Engineer: The target is the toxin CcdB from Marivita: MARQFDVYRTTNDTYVLVLQSDTFDSLATRVVARLVPDDWPDPPLKNLSPKLALGDISLRVQMTQMATLTRQELGTYIGSAAHQRDEIIRATDLLLTDY
The starting binder is a nanobody: EVQLLESGGGEVQPGGSLRLSCAASGFTISSYALSWYRQAPGKQREWVSTIYKNGTIDYAESVKGRFTISRDNAKNTLYLQMSSLRAEDTAVYYCAAIRVTRGSSDYDPDWWRDYWGQGTLVTVKP

Here is the predicted structure of the unmutated complex.
Amino acid sequence: MARQFDVYRTTNDTYVLVLQSDTFDSLATRVVARLVPDDWPDPPLKNLSPKLALGDISLRVQMTQMATLTRQELGTYIGSAAHQRDEIIRATDLLLTDY
Amino acid sequence: EVQLLESGGGEVQPGGSLRLSCAASGFTISSYALSWYRQAPGKQREWVSTIYKNGTIDYAESVKGRFTISRDNAKNTLYLQMSSLRAEDTAVYYCAAIRVTRGSSDYDPDWWRDYWGQGTLVTVKP
């Protein structure tokens, strides 16, 4: 089961963060945001690109690059960013609700 | 030339223990996040545990308290100590090494690098 804030390497060799709430775990799909390296050379809107840490692996969330993927398309579980819930939710709220 | 080789699999009774090893050659494990995955017949590959370069460790909920991941950088080897084994633990176990390389001024699709072993079978008999 793909849980909120899980990190996956997709079957298309992209890296994504699950944003979808666990209350909707029965759905066949998950809403995700793209992940890129933390030193990505074309920095996005600062408040919409929070940094994530999986141990010492450093990534950035591209909150403006959301997609809907099937469980099969999610591919390989890498780790969880649930410890950074507040930072991720704040960026999601900024994009979607201007808060 | 880059290789991960698992060993230590075998048959064990329920409640038993096994220690898996994953010997790396052609690269230095200290630069990688190191993981164990497992795959039971007819099922998708399932994540078991990761030890990160900085020493942070995480486990799948199904194995927490029963499995211990560790590494020996001097021997270039990853370990998985399994105890209190159950029938549901029967699977081929794979080790993996993962590194994210730093980007440049241009997007580089090879910023992700991973290596996988061939697997070792663990069978928990009734």
């Amino acid at each position: 089961m793909a849980r909120q804030f899980d990190v996956y390497r997709t079957t298309n060799d992209t890296y994504v963060l699950v944003l979808q709430s666990d209350t909707f775990d029965s759905l066949a799909t998950r809403v995700v945001a793209r992940l890129v390296p933390d030193d990505w050379p074309d920095p996005p809107l600062k408040n919409l690109s929070p940094k994530l840490a999986l141990g010492d692996i450093s990534l950035r969330v591209q909150m403006t690059q959301m997609a809907t993927l099937t469980r099969q398309e999610l591919g390989t579980y890498i780790g969880s960013a649930a410890h950074q819930r507040d930072e991720i939710i704040r960026a999601t709220d900024l994009l979607l609700t201007d808060y | 030339e880059v290789q991960l080789l698992e060993s230590g699999g075998g048959e064990v009774q329920p409640g038993g223990s096994l220690r898996l090893s994953c010997a790396a050659s052609g690269f230095t494990i200290s630069s990688y996040a190191l993981s164990w995955y497992r795959q039971a017949p007819g099922k998708q590959r399932e994540w078991v545990s990761t030890i990160y370069k900085n020493g942070t460790i995480d486990y799948a909920e199904s194995v927490k308290g029963r499995f211990t991941i560790s590494r020996d950088n001097a021997k270039n080897t990853l370990y998985l100590q399994m105890s209190s084994l159950r029938a549901e633990d029967t699977a081929v176990y794979y080790c993996a090494a993962i590194r994210v390389t730093r980007g440049s001024s241009d997007y580089d699709p090879d910023w992700w690098r991973d290596y996988w072993g061939q697997g070792t079978l663990v069978t928990v008999k009734p």
Where do they meet?

Analyst: Along the target's strands and adjoining loops. With each chain numbered sequentially, the binder's CDR2 covers target L54 to I57, while framework residues Y37, W47 and W116 meet target T76 and Y77. CDR3 reaches target R9, Y15, L59, I78 and the stretch from V36 to W40. All structures and binding effects here are computed, not measured.

Engineer: What does R102->K + Y107->V do to the binder?

Analyst: It is predicted to weaken binding. Binder R102 rests against target D39, and binder Y107 against target W40. The variant has no reliable pose, so lost aromatic packing is only a possible cause.

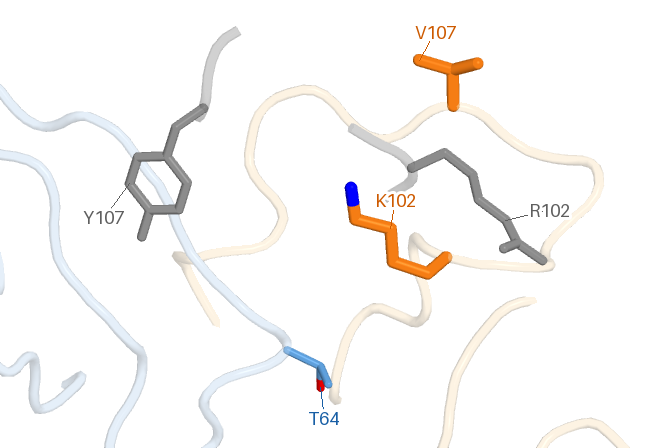
R102->K + Y107->V near target T64, with old side chains gray, new ones orange and target residues blue. The close-ups each come from a single predicted structure, whose polar contacts are dashed; a bond that most other predictions lack is treated as absent in the text.

Engineer: And W111->V + W112->S?

Analyst: This too is predicted to weaken binding. The tryptophans cover a hydrophobic patch of target Y15, V36, P37, L59 and I78. The new contacts are uncertain, but small side chains probably leave it exposed.

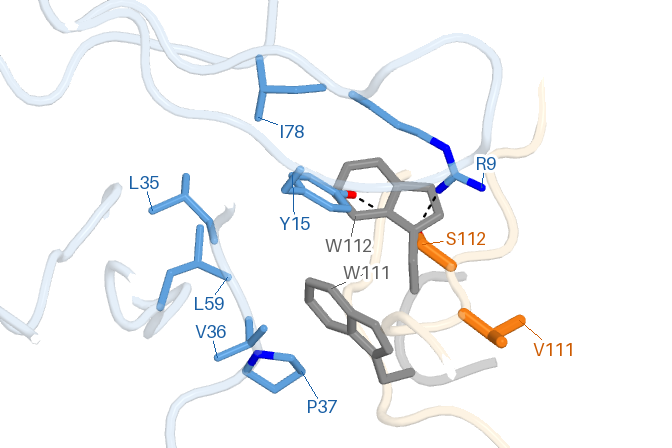
W111->V + W112->S beside target Y15, V36, L59 and I78.

Engineer: What about G103->A + S104->L?

Analyst: Predicted binding is essentially unchanged, so the start remains the running best. Binder position 103 trades a backbone hydrogen bond to target D39 for packing against target P37 and W40. Binder V100 also reaches that proline, while L104 finds no lasting partner.

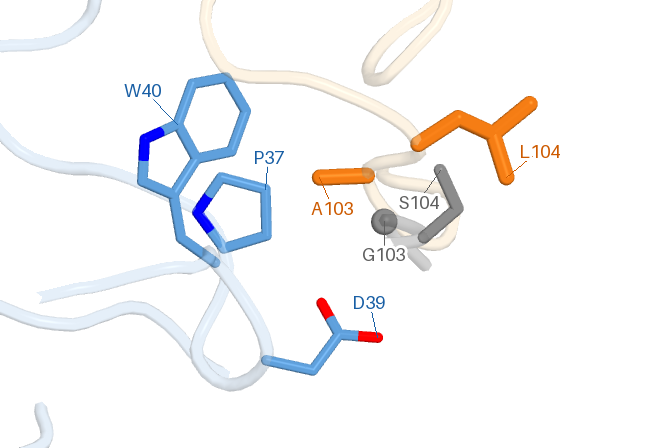
G103->A + S104->L with target P37, D39 and W40.

Engineer: How does D106->P fare?

Analyst: It is predicted to strengthen binding and becomes the running best. The aspartate only grazes target P41, whereas proline nestles against target V36, P37 and W40, with a backbone hydrogen bond to target R34. Binder S105 gains contact with target W40, and binder W111 with target L35. A nonpolar ring plausibly suits this surface and steadies the loop.

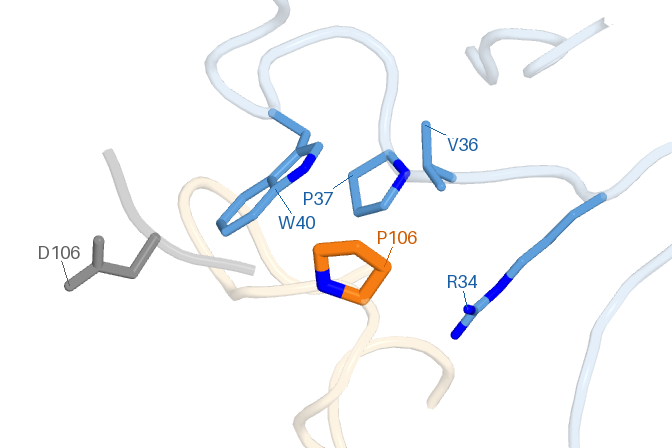
D106->P with target R34, V36, P37 and W40.

Engineer: On that background, K53->S + D58->N + Y107->S?

Analyst: Predicted binding weakens sharply. In the running best, binder K53 contacts target D56, binder Y107 now leans on target R34, and binder D58 has no stable partner. Without a dependable pose, I cannot apportion the loss.

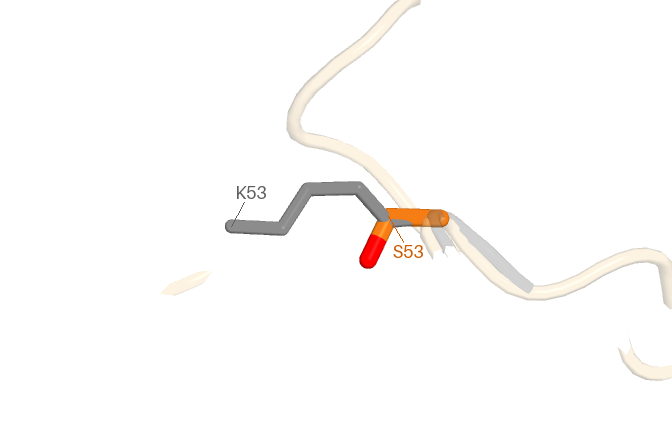
K53->S, with no target residue near enough to draw.

Engineer: W112->D alone?

Analyst: That is predicted to weaken binding greatly. The tryptophan lies against target Y15, L59 and I78. The aspartate's placement is unclear, but a small charged group seems poorly suited to those hydrophobic neighbours.

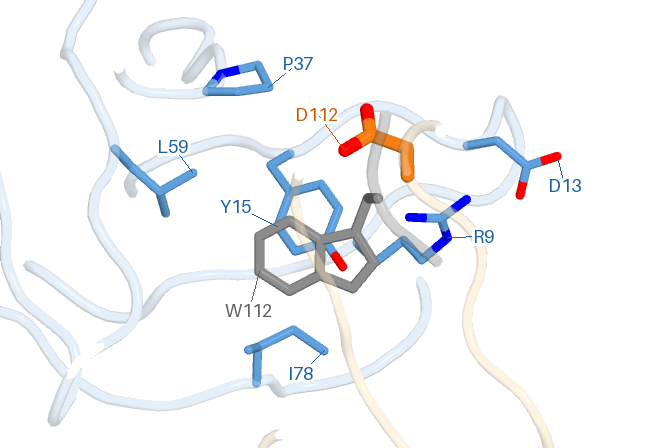
W112->D among target Y15, L59 and I78.

Engineer: What happens with N54->Y + P106->D + W111->M?

Analyst: Much weaker binding is predicted, with no trustworthy pose. Binder N54 has a backbone hydrogen bond to target D56, while binder P106 and W111 share target V36 and P37. Undoing the proline probably hurts, and the other mutations may add to that.

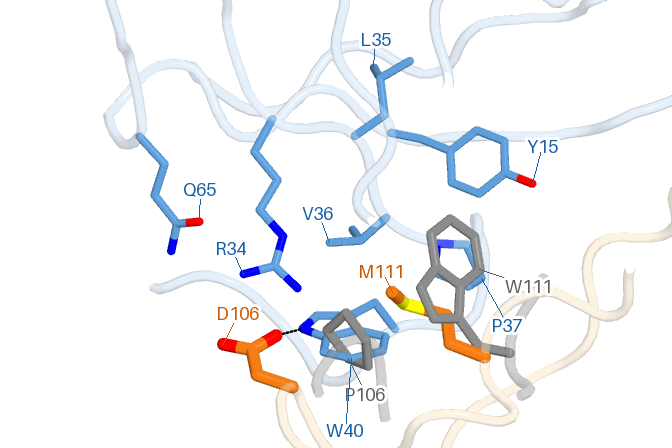
P106->D + W111->M near target Y15, V36, P37 and W40.

Engineer: And Y52->S + N54->S?

Analyst: The pair is predicted to weaken binding severely. Binder Y52 spans target L54, G55 and I57, and binder N54 meets target D56. The serines cannot be placed reliably, but may be too small to cover this turn.

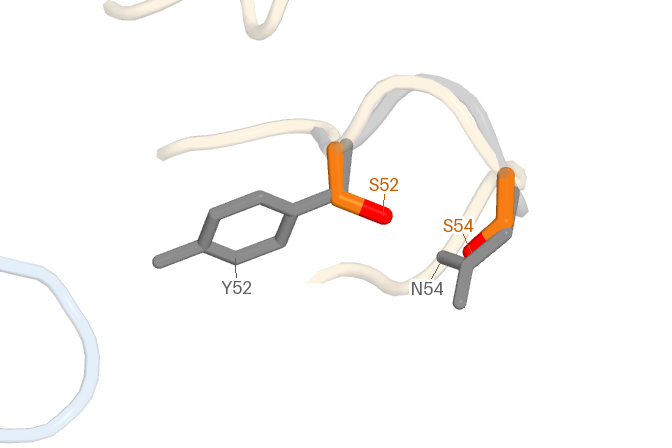
Y52->S + N54->S, with no target residue within drawing range.

Engineer: How about I98->Y + R102->Y + Y107->T?

Analyst: Expected binding falls steeply. Binder I98 and R102 only brush target I57 and D39, respectively, and binder Y107 rests on target R34. With the new arrangement unresolved, the contacts don't single out a cause.

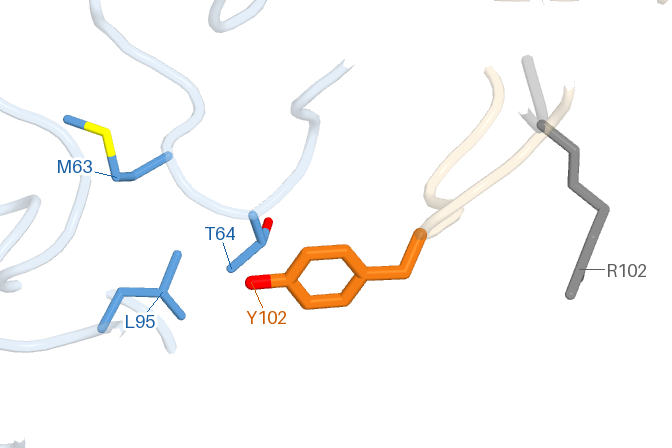
R102->Y with target M63, T64 and L95.

Engineer: A33->V + W111->E + W112->V?

Analyst: This is predicted to weaken binding heavily, and no clear pose emerges. Binder A33 hardly reaches target I57, so I suspect the loss of both tryptophans from the hydrophobic patch, though nothing here isolates it.

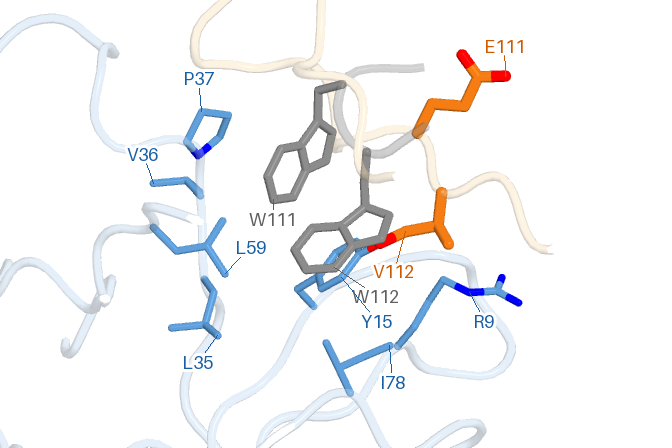
W111->E + W112->V beside target Y15, V36, L59 and I78.

Engineer: What does P106->F + Y107->E give?

Analyst: Weaker predicted binding. Of the proline's target partners, phenylalanine keeps only W40, which binder S105 no longer contacts. Glutamate loses the tyrosine's packing against target R34 and makes no stable contact, despite their opposite charges. Shape seems to matter more here than bulk or charge.

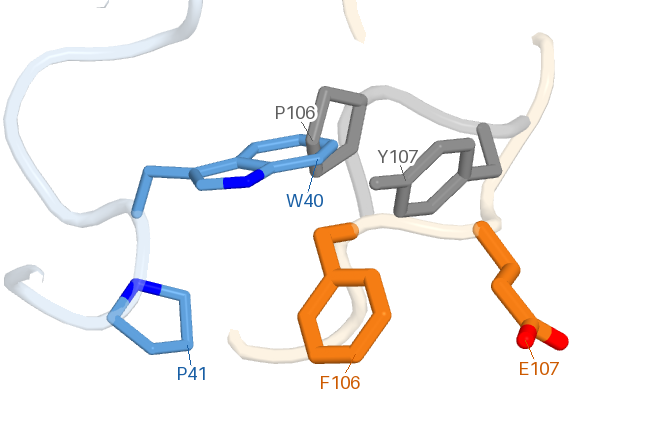
P106->F + Y107->E near target W40 and P41.

Engineer: And S105->W + W111->Y?

Analyst: Together they are predicted to weaken binding greatly. Binder S105 sits against target W40, and binder W111 spans target Y15, L35, V36, P37 and L59. The new pose is uncertain; crowding at 105 or reduced coverage at 111 could be responsible.

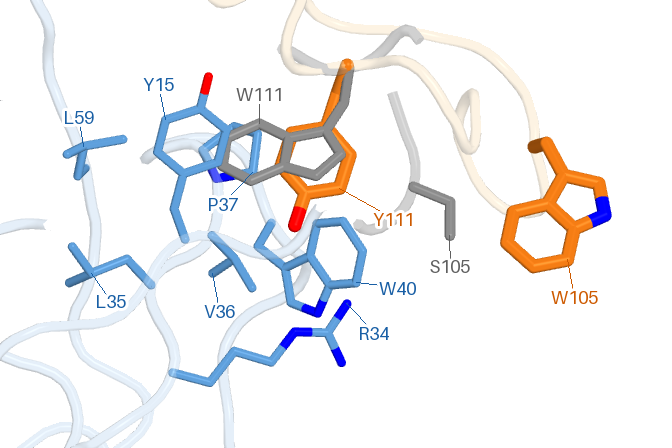
S105->W + W111->Y with target Y15, V36, P37, W40 and L59.

Engineer: What about Y52->F + W112->Y?

Analyst: Modelled binding is far weaker, without a settled pose. The binder loses a hydroxyl by the target's G55 turn and has a smaller ring for target Y15, L59 and I78. Aromatic character alone appears insufficient at one or both positions.

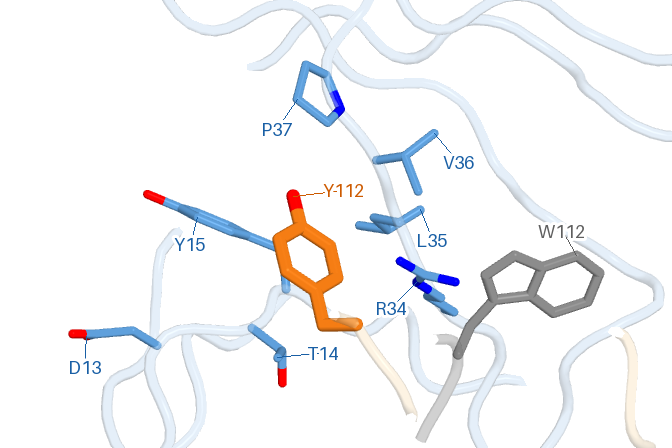
W112->Y near target D13, Y15, R34 and V36.

Engineer: S104->L by itself?

Analyst: It is predicted to strengthen binding and joins P106 in the running best. Serine skims target P37 and W40, and leucine only skims P37, so the contacts don't explain the gain.

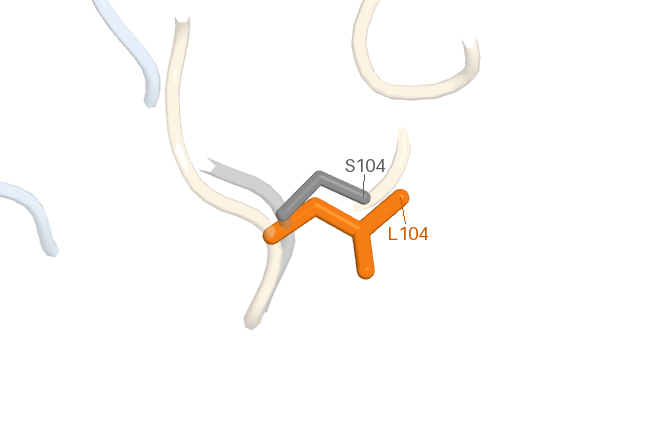
S104->L, with no target residue close enough to show.

Engineer: And G103->A on top of that?

Analyst: Predicted binding weakens. Alanine touches target W40 but gives up the backbone hydrogen bond to target D39. Binder R102 loses its salt bridge to target D38, and binder V100 and S105 lose target L59 and W40, respectively. Glycine may permit a better loop shape, and this cost could explain why the earlier pairing with S104->L comes out even.

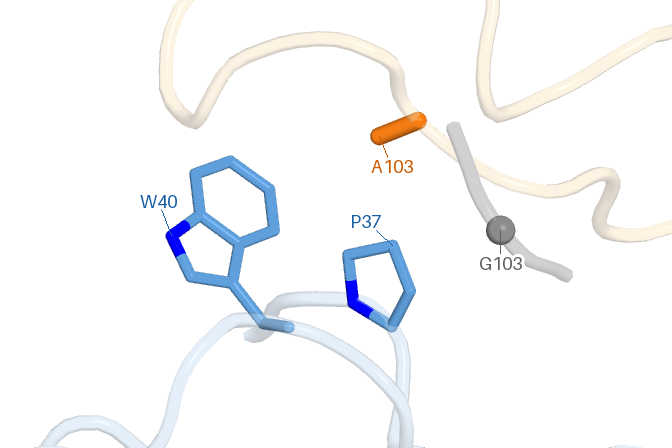
G103->A beside target P37 and W40.

Engineer: Y52->H + N54->S + G103->A?

Analyst: That combination is predicted to weaken binding sharply. It alters binder residues holding both the target's L54 to I57 turn and its D39 loop. No reliable pose shows the new contacts, but disturbing both sites may compound the cost.

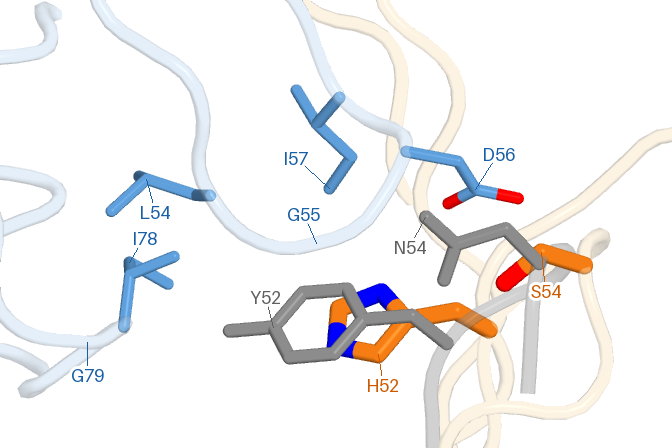
Y52->H + N54->S with target L54, G55, D56 and I57.

Engineer: How does I98->F + G103->A + R113->K do?

Analyst: Stronger binding is predicted, making it the running best. Binder I98 contacts target I78, while phenylalanine bridges target I57 and I78. Neither residue at binder 113 has a steady partner. Alanine again swaps target D39 for W40, and the binder loses contacts with target P37, D38 and L59. The phenyl ring is the likeliest benefit, though no variant isolates it.

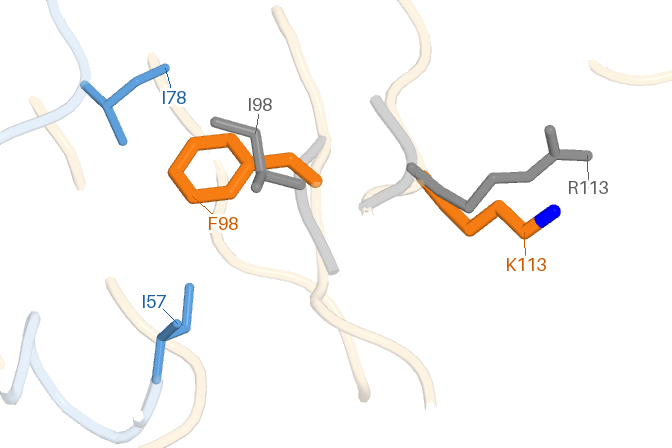
I98->F + R113->K with target I57 and I78.

Engineer: And A103->G + D114->S?

Analyst: This is predicted to strengthen binding, and both mutations are kept. Glycine leaves target W40 and recovers its backbone hydrogen bond to target D39. Binder R102 regains its salt bridge to target D38, and binder P106 its contact with target P37. At binder 114, a salt bridge to target R9 becomes a hydrogen bond. The restored loop contacts could explain the gain; serine's own effect is unknown.

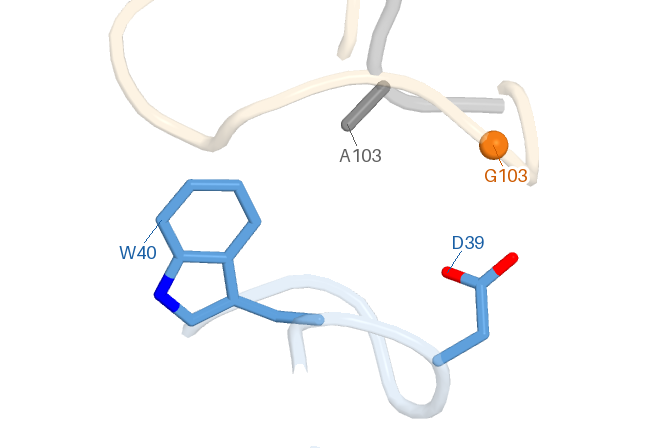
A103->G beside target D39 and W40.

Engineer: Which design ranks highest overall?

Analyst: That variant, which carries I98->F + S104->L + D106->P + R113->K + D114->S: EVQLLESGGGEVQPGGSLRLSCAASGFTISSYALSWYRQAPGKQREWVSTIYKNGTIDYAESVKGRFTISRDNAKNTLYLQMSSLRAEDTAVYYCAAFRVTRGLSPYDPDWWKSYWGQGTLVTVKP
It is predicted to bind far more strongly than the start, with a confidently modelled interface.

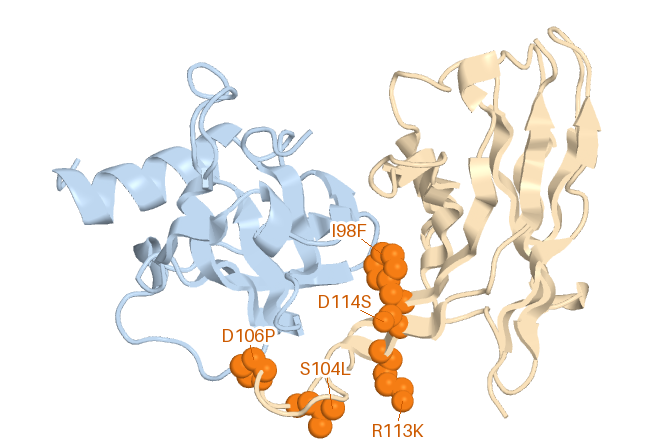
The final complex, with the target pale blue, the binder pale orange and side chains differing from the start as orange spheres.

Engineer: So what does this target want from a binder?

Analyst: The predictions favor tryptophans at binder 111 and 112 over the hydrophobic patch around target Y15 and L59, with proline at 106 against target V36, P37 and W40. They also favor glycine at 103, leucine at 104 and probably phenylalanine at 98. The top design keeps binder Y52, K53 and N54 around the target's D56 turn, binder R102 by target D38, binder Y107 on target R34, a polar residue at 114 facing target R9, and framework aromatics on target T76 and Y77.

They disfavor aspartate at binder 106 or 112 and alanine at 103. Variants that replace binder Y52, N54, Y107 or W111 also rank lower, even with similar side chains, though that evidence comes only from combined mutations.